Researcher: The surface our minibinder covers on bacterial 3-oxoacyl-[acyl-carrier-protein] reductase, FabG, is mostly loops and helices, with hydrophobic patches flanking a more polar region.

The target sequence is MRGLEGKIIILTGGAQGIGKSTALRLAEERAVVIVADRNLEGAEAVAAEIRSSGGKARSIQLDVSSKQSWQDAVATLKDEHGGVDGLVNNAGVTRDKSLLKMAEEDWDLVIDVNLKGAWLGCQAVVPLMVGRNGGSIVNLSSESRWGAFGQSNYASAKAGLVGLTRTVALEQARNGIRVNAIAPGTTMTPMVEAVPEDIRKGWLDNIPLRREAQPSEIAAAIVFLLSDDASYVTGQILGVNGGSAL

The 71-residue starting binder is MDVDDVTVRYDPDDNGTLEITFPAEYEDLQSSVSRAMSNYAQRLYADSDAEVVFESEPTDDNITIRVYLEN

Folding the sequences together gives this model.
């Protein structure tokens, strides 16, 4: 990938899963990786792993649903680096339940973290990108944006990110800021691996590539959108789903 | 986390129950299994007139995601 060396990239939800895989891949591309997470210990473990391999990283504690937490984080990064070149809004939570049994508190939590959190991130980080003649934002949507059983909160948040992505892309294009979203399909984790094979066949039959994605395959698409190889890509929603949704 | 840290109960004779339990410290990975469980819920819905229940239940140390038919 071109143009990532020395770039200051904030990655939320960076302690595990797709976030960790993205942090590691950005370090391979010689970016300066800011591993942000509510779990500071987990974020530091990833940052330390990057540093032990000769990369540049630091951890930062960040609650994406808190405006104050964002303000503190970007103030620190402005002092240390003079600005920010990239943002990956990856942090998220799930509180799945059938519509009629879902508590309002679980609706509010998922909206606050998965949608408002990305909006707060854009609002906090865009000024630091303008000072550096541009940047790239990647929002993690989901194929659940089309609807999924038990996910009226999660699906609404992930669909809302489409509108956020397109709007910020339009507003900030004059500042050289690109804004895109990745929509993953089913991604492999130990939890998915533990599901009985005949049950897994139920969703594998709906994936033309006949397998779940590896976290590193989602990370590769995120890093492409952050790179200069994506210089004409903005306002787009990229499905990374093995063909499960066209 | 290793796959050995995950407990799965699949009991088609108990209302089609699929239940996945994992340590609460890994809740950030929950979205991948939630999507997989949602796909299973859709399958149960297609095969039955009963209500499909989808829920997650945190405990002190674990999170359990459960899908089943409710009569």
């Amino acid at each position: 990938m071109r143009g990532l060396e020395g770039k200051i990239i904030i990655l939320t939800g960076g302690a595990q899963g797709i976030g960790k895989s993205t942090a590691l891949r950005l370090a391979e591309e010689r970016a300066v990786v800011i591993v942000a997470d509510r779990n500071l210990e987990g974020a530091e473990a990833v940052a330390a792993e990057i540093r032990s391999s000769g990369g540049k990283a630091r951890s930062i504690q960040l609650d994406v649903s808190s405006k104050q937490s964002w303000q503190d984080a970007v103030a620190t990064l402005k002092d240390e680096h003079g600005g920010v070149d990239g943002l990956v809004n990856n942090a998220g939570v799930t509180r799945d339940k059938s519509l009629l049994k879902m508590a309002e508190e679980d609706w509010d939590l998922v909206i606050d973290v998965n949608l408002k959190g990305a909006w707060l991130g854009c609002q906090a980080v865009v000024p630091l990108m303008v000072g550096r003649n541009g940047g790239s934002i990647v929002n993690l949507s989901s194929e659940s944006r089309w609807g999924a059983f038990g996910q009226s909160n999660y699906a609404s948040a992930k669909a809302g990110l489409v509108g956020l992505t397109r709007t910020v892309a339009l507003e900030q294009a004059r500042n050289g800021i690109r804004v895109n979203a990745i929509a993953p399909g089913t991604t492999m984790t130990p939890m998915v691996e533990a599901v009985p094979e005949d049950i897994r066949k139920g969703w594998l039959d709906n994936i033309p590539l006949r397998r779940e994605a590896q976290p590193s395959e989602i990370a590769a698409a995120i890093v492409f959108l952050l790179s200069d190889d994506a210089s004409y890509v903005t306002g787009q929603i990229l499905g990374v789903n093995g063909g499960s949704a066209l | 986390m290793d796959v050995d840290d995950v407990t799965v109960r699949y009991d088609p004779d108990d209302n089609g129950t699929l239940e996945i339990t994992f340590p609460a410290e890994y809740e950030d990975l929950q979205s991948s299994v939630s999507r997989a469980m949602s796909n299973y819920a859709q399958r149960l819905y297609a095969d039955s007139d009963a209500e499909v229940v989808f829920e997650s239940e945190p405990t002190d140390d674990n999170i359990t995601i459960r899908v089943y038919l409710e009569n």

How does it sit on that surface?

Modeller: Every structure and binding effect here is a computed prediction, not an experimental observation. The binder's helix runs from target Gln16 across the polar region to target Phe149 and Trp203. Its N-terminal segment and first two strands cover target Pro190 to Ile199, while its third strand pairs with the backbone of target Asp96 and Ser98. Each design is compared with the parent, the best binder so far.

Researcher: What does p.Ser38Thr + p.Ser56Glu do to the binder?

Modeller: It ranks lower. In the helix, Thr38 trades serine's hydrogen bond to the target Phe149 backbone for packing. In the third strand, Glu56 loses the backbone pairing with target Asp96 and only grazes that loop. Either lost bond could matter.

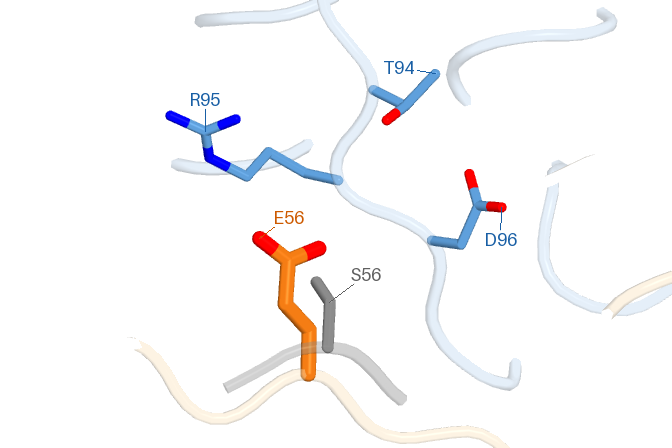
The p.Ser56Glu site beside target Thr94, Arg95 and Asp96, with the old side chain gray, the new one orange and target residues blue. Each close-up shows one of several predicted models, with close polar atoms joined by dashes; the text goes by what most predictions agree on, which may be fewer bonds.

Researcher: And p.Leu29Ile + p.Tyr45Asp?

Modeller: That scores below the parent. Binder Leu29, early in the helix, rests against target Gln16 and Met191, whereas Ile29 has no lasting contact. Binder Asp45 still meets target Phe149, but a carboxylate is probably a poorer partner for that ring than tyrosine.

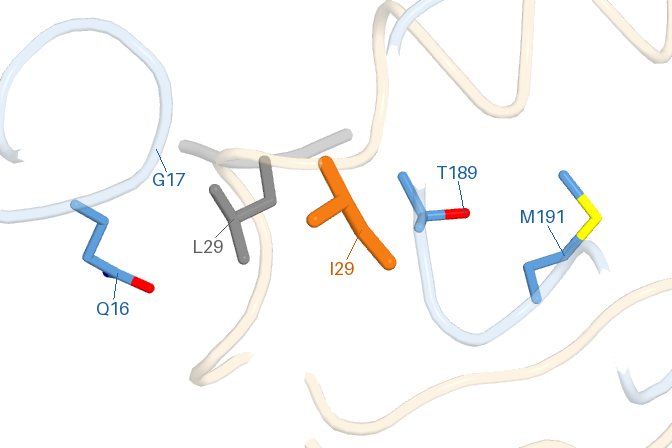
The p.Leu29Ile site near target Gln16 and Met191.

Researcher: What about p.Arg35Asp + p.Glu70Tyr?

Modeller: It ranks higher and becomes the parent. In the helix, Asp35 keeps arginine's hydrogen bond to target Ser144 and adds one to target Gln151, suggesting that a short acceptor suits this polar region. In the fourth strand, Tyr70 gives up a salt bridge to target Lys101. Neither substitution is tested alone, so the credit cannot be divided.

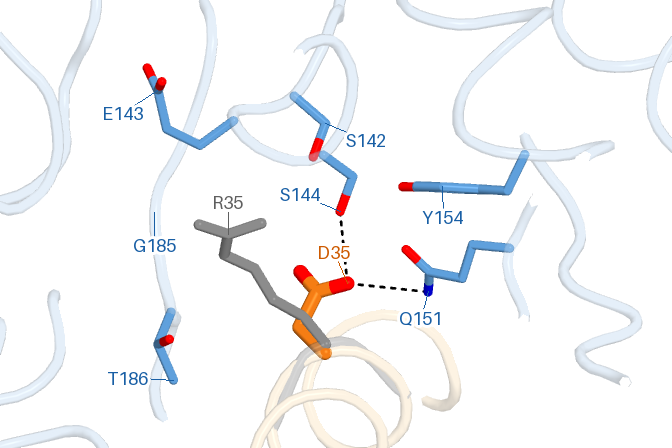
The p.Arg35Asp site among target Glu143, Ser144 and Gln151.

Researcher: How does p.Gln30Glu + p.Glu51Phe fare?

Modeller: It is a poorer predicted binder. Helix residue 30 hydrogen-bonds to target Thr94 either way. In the third strand, Phe51 cannot replace the parent's salt bridge to target Lys101, which may account for the decline.

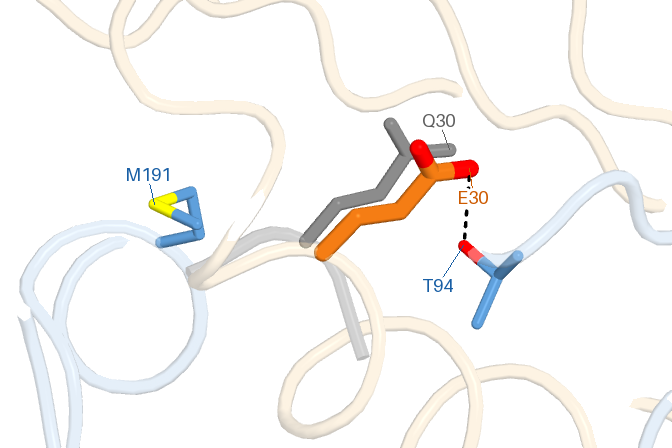
The p.Gln30Glu site with target Thr94 and Met191.

Researcher: What happens with p.Phe22Ile + p.Ala41Ser?

Modeller: The design scores far below the parent. Second-strand Ile22 still touches target Met191, and helix Ser41 still touches target Phe149. However, binder Leu29 loses its packing on target Thr189 and Met191, so the larger Phe22 may help position its neighbors.

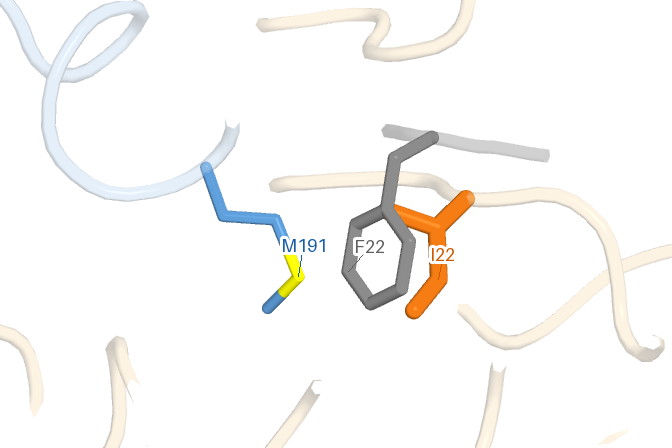
The p.Phe22Ile site beside target Met191.

Researcher: And p.Phe22Val + p.Ser34Arg + p.Tyr40Glu?

Modeller: It ranks far lower, and the binder cannot be placed reliably. In the parent, Phe22 and Tyr40 cover target Met191 and Ile199, and Ser34 hydrogen-bonds to target Asp96. Removing two aromatic rings could undermine hydrophobic packing, but there are no trustworthy new contacts to confirm that.

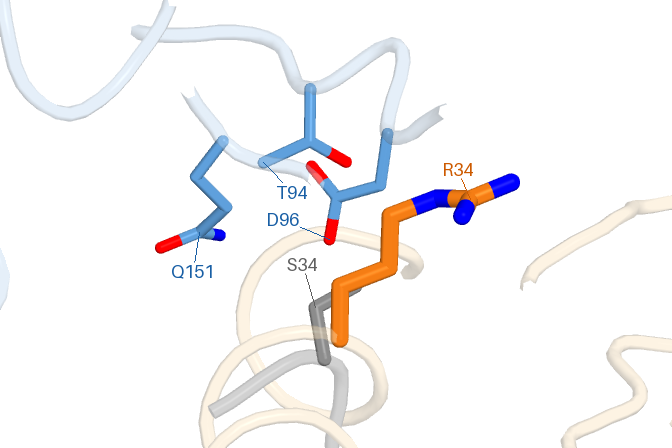
The p.Ser34Arg site with target Thr94, Asp96 and Gln151.

Researcher: What comes of p.Asp2Ile + p.Arg43Ser + p.Glu51Gln?

Modeller: They are predicted to destabilize the complex greatly. Ile2, in the N-terminal loop, gains packing against target Pro190. But helix Ser43 loses arginine's hydrogen bond to the target Ile199 backbone, and neutral Gln51 loses the salt bridge to target Lys101. Those losses plausibly outweigh the gain.

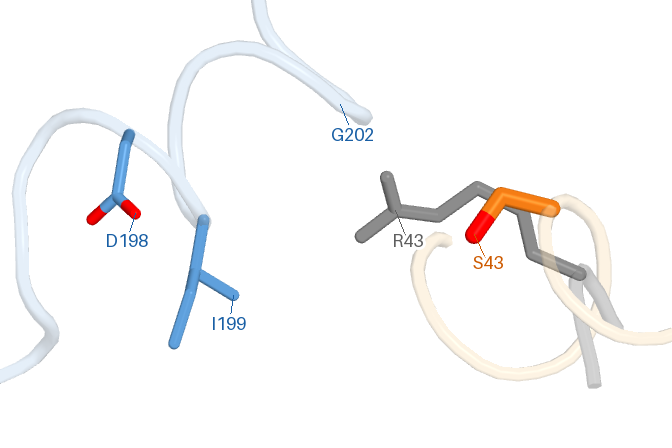
The p.Arg43Ser site near target Ile199 and Gly202.

Researcher: How about p.Ala36Leu + p.Phe54Leu?

Modeller: It scores about level with the parent, which stays. Helix Leu36 reaches target Val195 as well as Trp203. Third-strand Leu54 keeps phenylalanine's packing partners and restores backbone bonds to target Ser98, so an aromatic ring seems dispensable there.

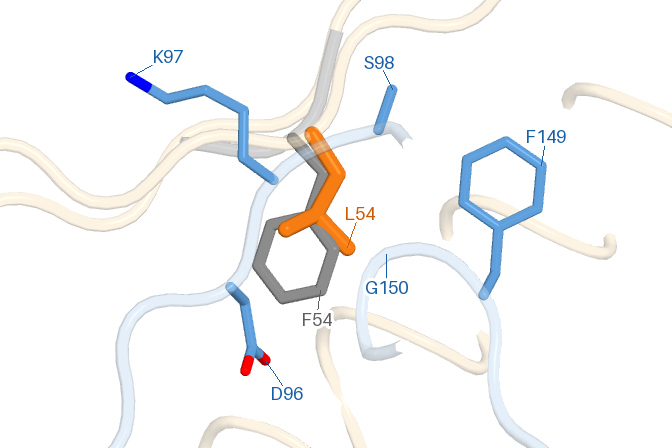
The p.Phe54Leu site among target Asp96, Ser98 and Phe149.

Researcher: And p.Val8Gln + p.Glu25Tyr?

Modeller: That is far inferior by the score. First-strand Gln8 keeps target Pro196 but loses target Ala194, while loop residue 25 retains its backbone bond to target Gln16. A longer, polar side chain may fit valine's hydrophobic spot badly.

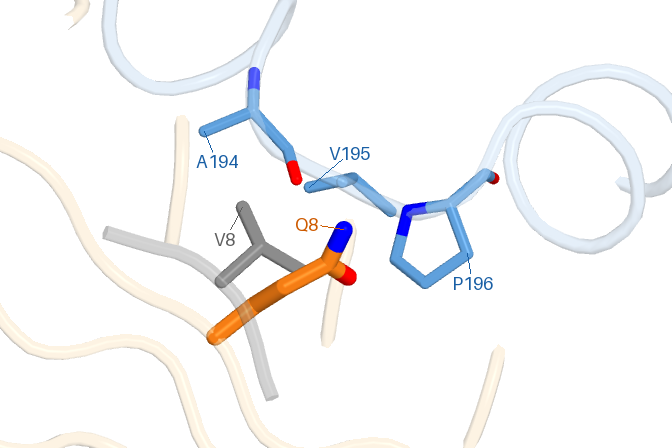
The p.Val8Gln site beside target Ala194, Val195 and Pro196.

Researcher: Where does p.Leu18Arg + p.Ser32Asp rank?

Modeller: Far lower. Second-strand Arg18 holds target Ile199 but loses target Pro196, and helix Asp32 preserves the hydrogen bond to target Thr189. Both bring charge near a largely hydrophobic stretch, perhaps explaining why binder Val6 and Val8 also lose packing there.

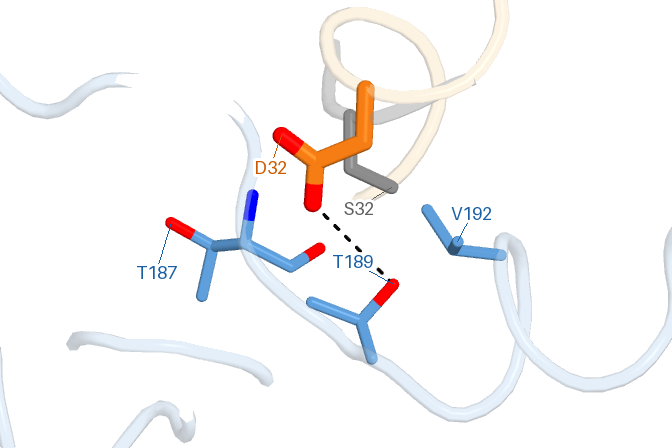
The p.Ser32Asp site with target Thr187, Thr189 and Val192.

Researcher: What does p.Val8Phe + p.Val52Trp give?

Modeller: A much poorer predicted binder. Phe8 shifts from target Ala194 toward Val195 and Ile199, while third-strand Trp52 touches target Phe149 as valine does. Binder Tyr10 loses target Pro196 and Asp198, which suggests crowding by the added bulk.

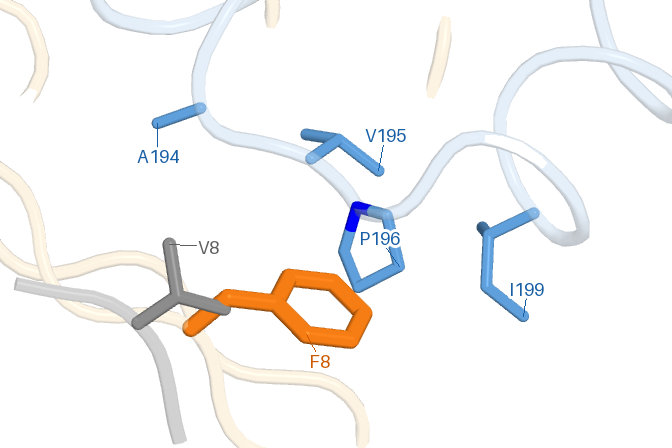
The p.Val8Phe site among target Ala194, Val195, Pro196 and Ile199.

Researcher: And p.Ala41Phe + p.Phe54Tyr?

Modeller: This scores far below the parent. Despite its size, binder Phe41 only brushes target Phe149, against which alanine packs, while binder Tyr54 keeps the same partners. Binder Asp35 also loses its bond to target Gln151. Space may be tight, though the contacts do not clearly explain so large a drop.

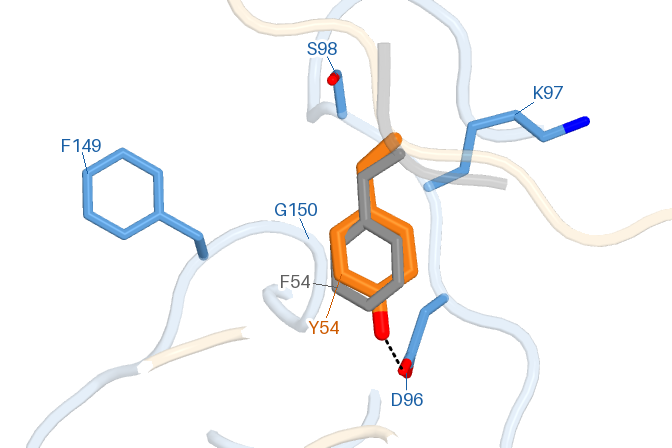
The p.Phe54Tyr site near target Asp96, Phe149 and Gly150.

Researcher: What about p.Tyr10Leu + p.Ser38Val + p.Glu55Asn?

Modeller: It ranks much lower, with no dependable binding arrangement. In the parent, first-strand Tyr10 lies against target Pro196 and Ile199 and hydrogen-bonds to target Asp198, Ser38 bonds to the target Phe149 backbone, and Glu55 is peripheral. Losing both hydroxyls might contribute.

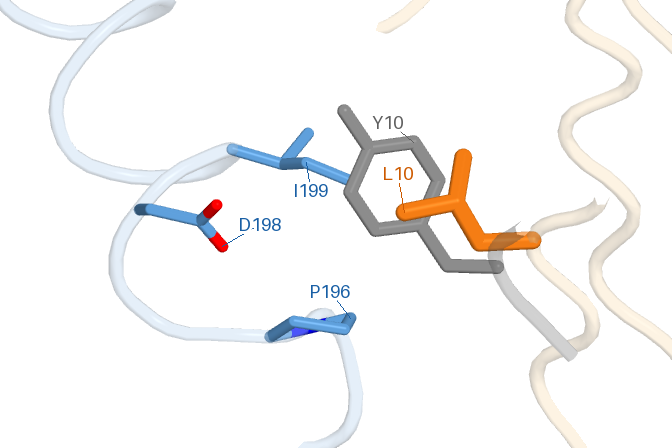
The p.Tyr10Leu site with target Pro196, Asp198 and Ile199.

Researcher: How does p.Leu29Gly + p.Asn39Gln compare?

Modeller: Its rank is essentially unchanged, and the parent is retained. Gly29 surrenders most of leucine's packing, while helix Gln39 exchanges contact with target Trp203 for a hydrogen bond to target Thr186. The effects may offset each other, or both may be small.

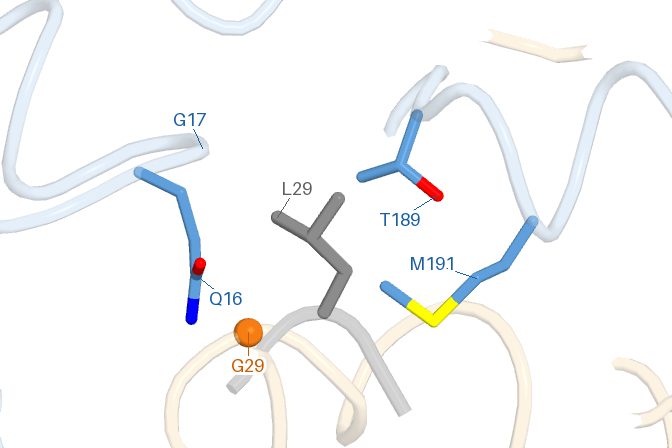
The p.Leu29Gly site beside target Gln16, Thr189 and Met191.

Researcher: And p.Val3Ala + p.Arg43Phe + p.Glu51Arg?

Modeller: The combination is predicted to destabilize the complex severely. None of the new residues holds a stable contact. Ala3 loses target Glu193 and Ala194, Phe43 cannot donate a side-chain hydrogen bond to target Ile199, and Arg51 now has the same charge as its former partner, target Lys101.

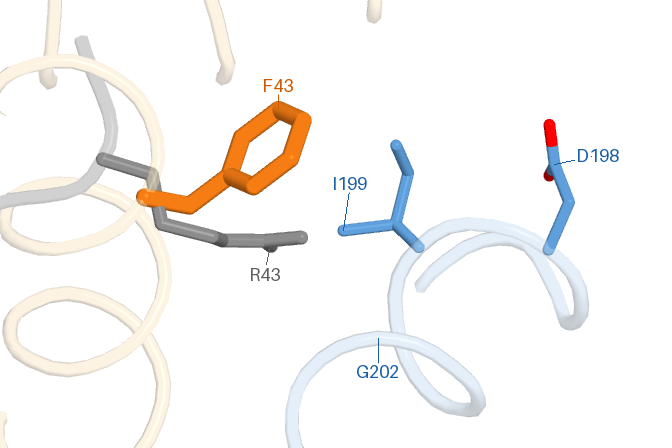
The p.Arg43Phe site near target Asp198, Ile199 and Gly202.

Researcher: What happens with p.Leu29Tyr + p.Ser34Glu + p.Ser38Met?

Modeller: It scores above the parent, and all three helix substitutions carry forward. Tyr29 keeps leucine's partners and adds target Gly17 and Pro190. Glu34 swaps a hydrogen bond to target Asp96 for bonds to target Thr94 and Gln151, although it sits near that aspartate's like charge. Met38 replaces serine's hydrogen bond with packing on target Ala148, Phe149 and Gln151. Together, the longer side chains appear to fill the site better.

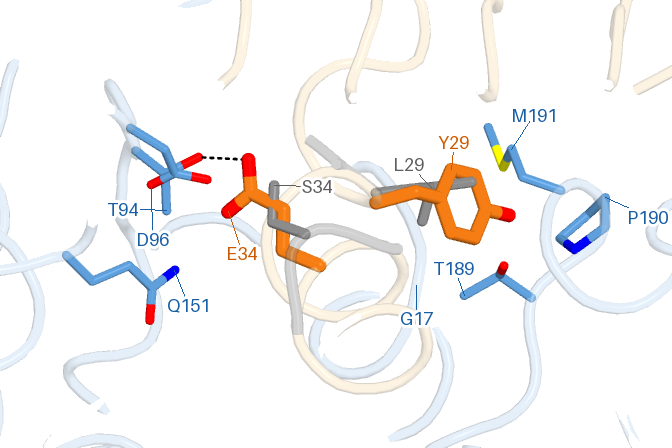
The p.Leu29Tyr + p.Ser34Glu sites with target Gly17, Thr94, Gln151 and Pro190.

Researcher: And p.Ile20Ser + p.Glu27Gln + p.Asp28His?

Modeller: By the score it is greatly inferior, and its placement is uncertain. In the parent, second-strand Ile20 contacts target Val195, helix Glu27 forms a salt bridge with target Arg38, and Asp28 engages target Gln16. Losing a hydrophobic side chain and a charge pair may outweigh any relief of repulsion between binder Asp28 and target Asp37.

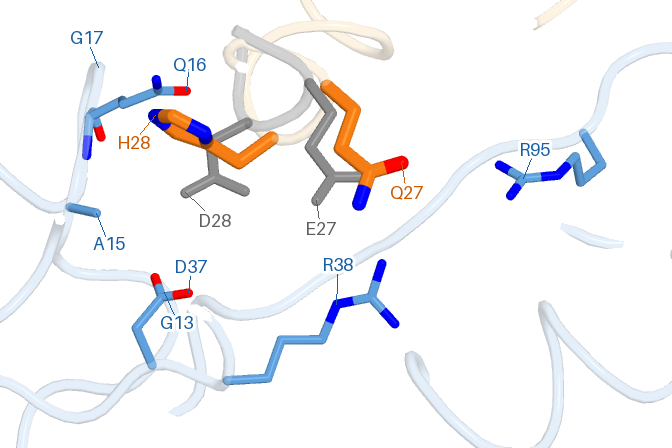
The p.Glu27Gln + p.Asp28His sites, overlaid on the parent's pose, near target Gln16, Asp37 and Arg38.

Researcher: Which design is best overall?

Modeller: The one carrying p.Leu29Tyr + p.Ser34Glu + p.Arg35Asp + p.Ser38Met + p.Glu70Tyr. It ranks higher than the start, and its interface is predicted with confidence.

Its sequence is MDVDDVTVRYDPDDNGTLEITFPAEYEDYQSSVEDAMMNYAQRLYADSDAEVVFESEPTDDNITIRVYLYN

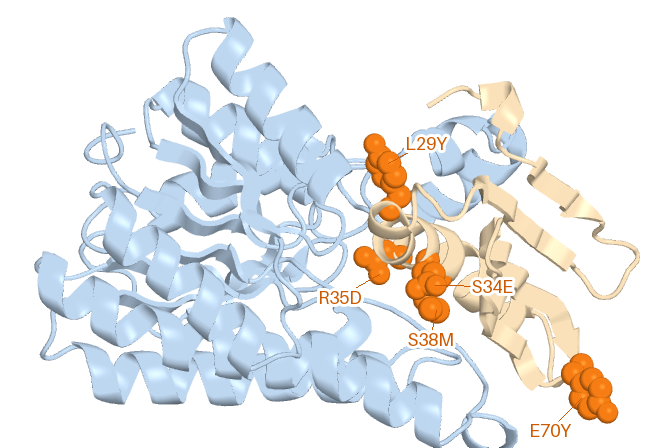
The whole final complex, with the target pale blue, the binder pale orange and side chains that differ from the start as orange spheres.

Researcher: So what does this target want from a binder?

Modeller: The predictions favor a helix with packing residues on either side of a polar middle, though grouped substitutions make each preference an inference. Binder Tyr29 offers a broad ring to target Thr189 through Met191, and flexible Met38 covers target Phe149. Between them, Gln30 and Glu34 hydrogen-bond to target Thr94, with Glu34 also reaching target Gln151. Asp35 arrives in a favored design but has no steady contact in the final complex. At the helix ends, Glu27 and Arg43 pair with target Arg38 and Asp205.

Outside the helix, the predictions favor compact Val8 and hydrophobic Tyr10, Ile20 and Phe22 over target Met191 to Ile199, phenylalanine or leucine at binder position 54, and backbone pairing between Ser56 and target Asp96. They disfavor designs that add charge beside that hydrophobic stretch, enlarge Val8, shrink Phe22, put a beta-branched side chain at binder position 29 or 38, or replace Ala41, Arg43 or Glu51.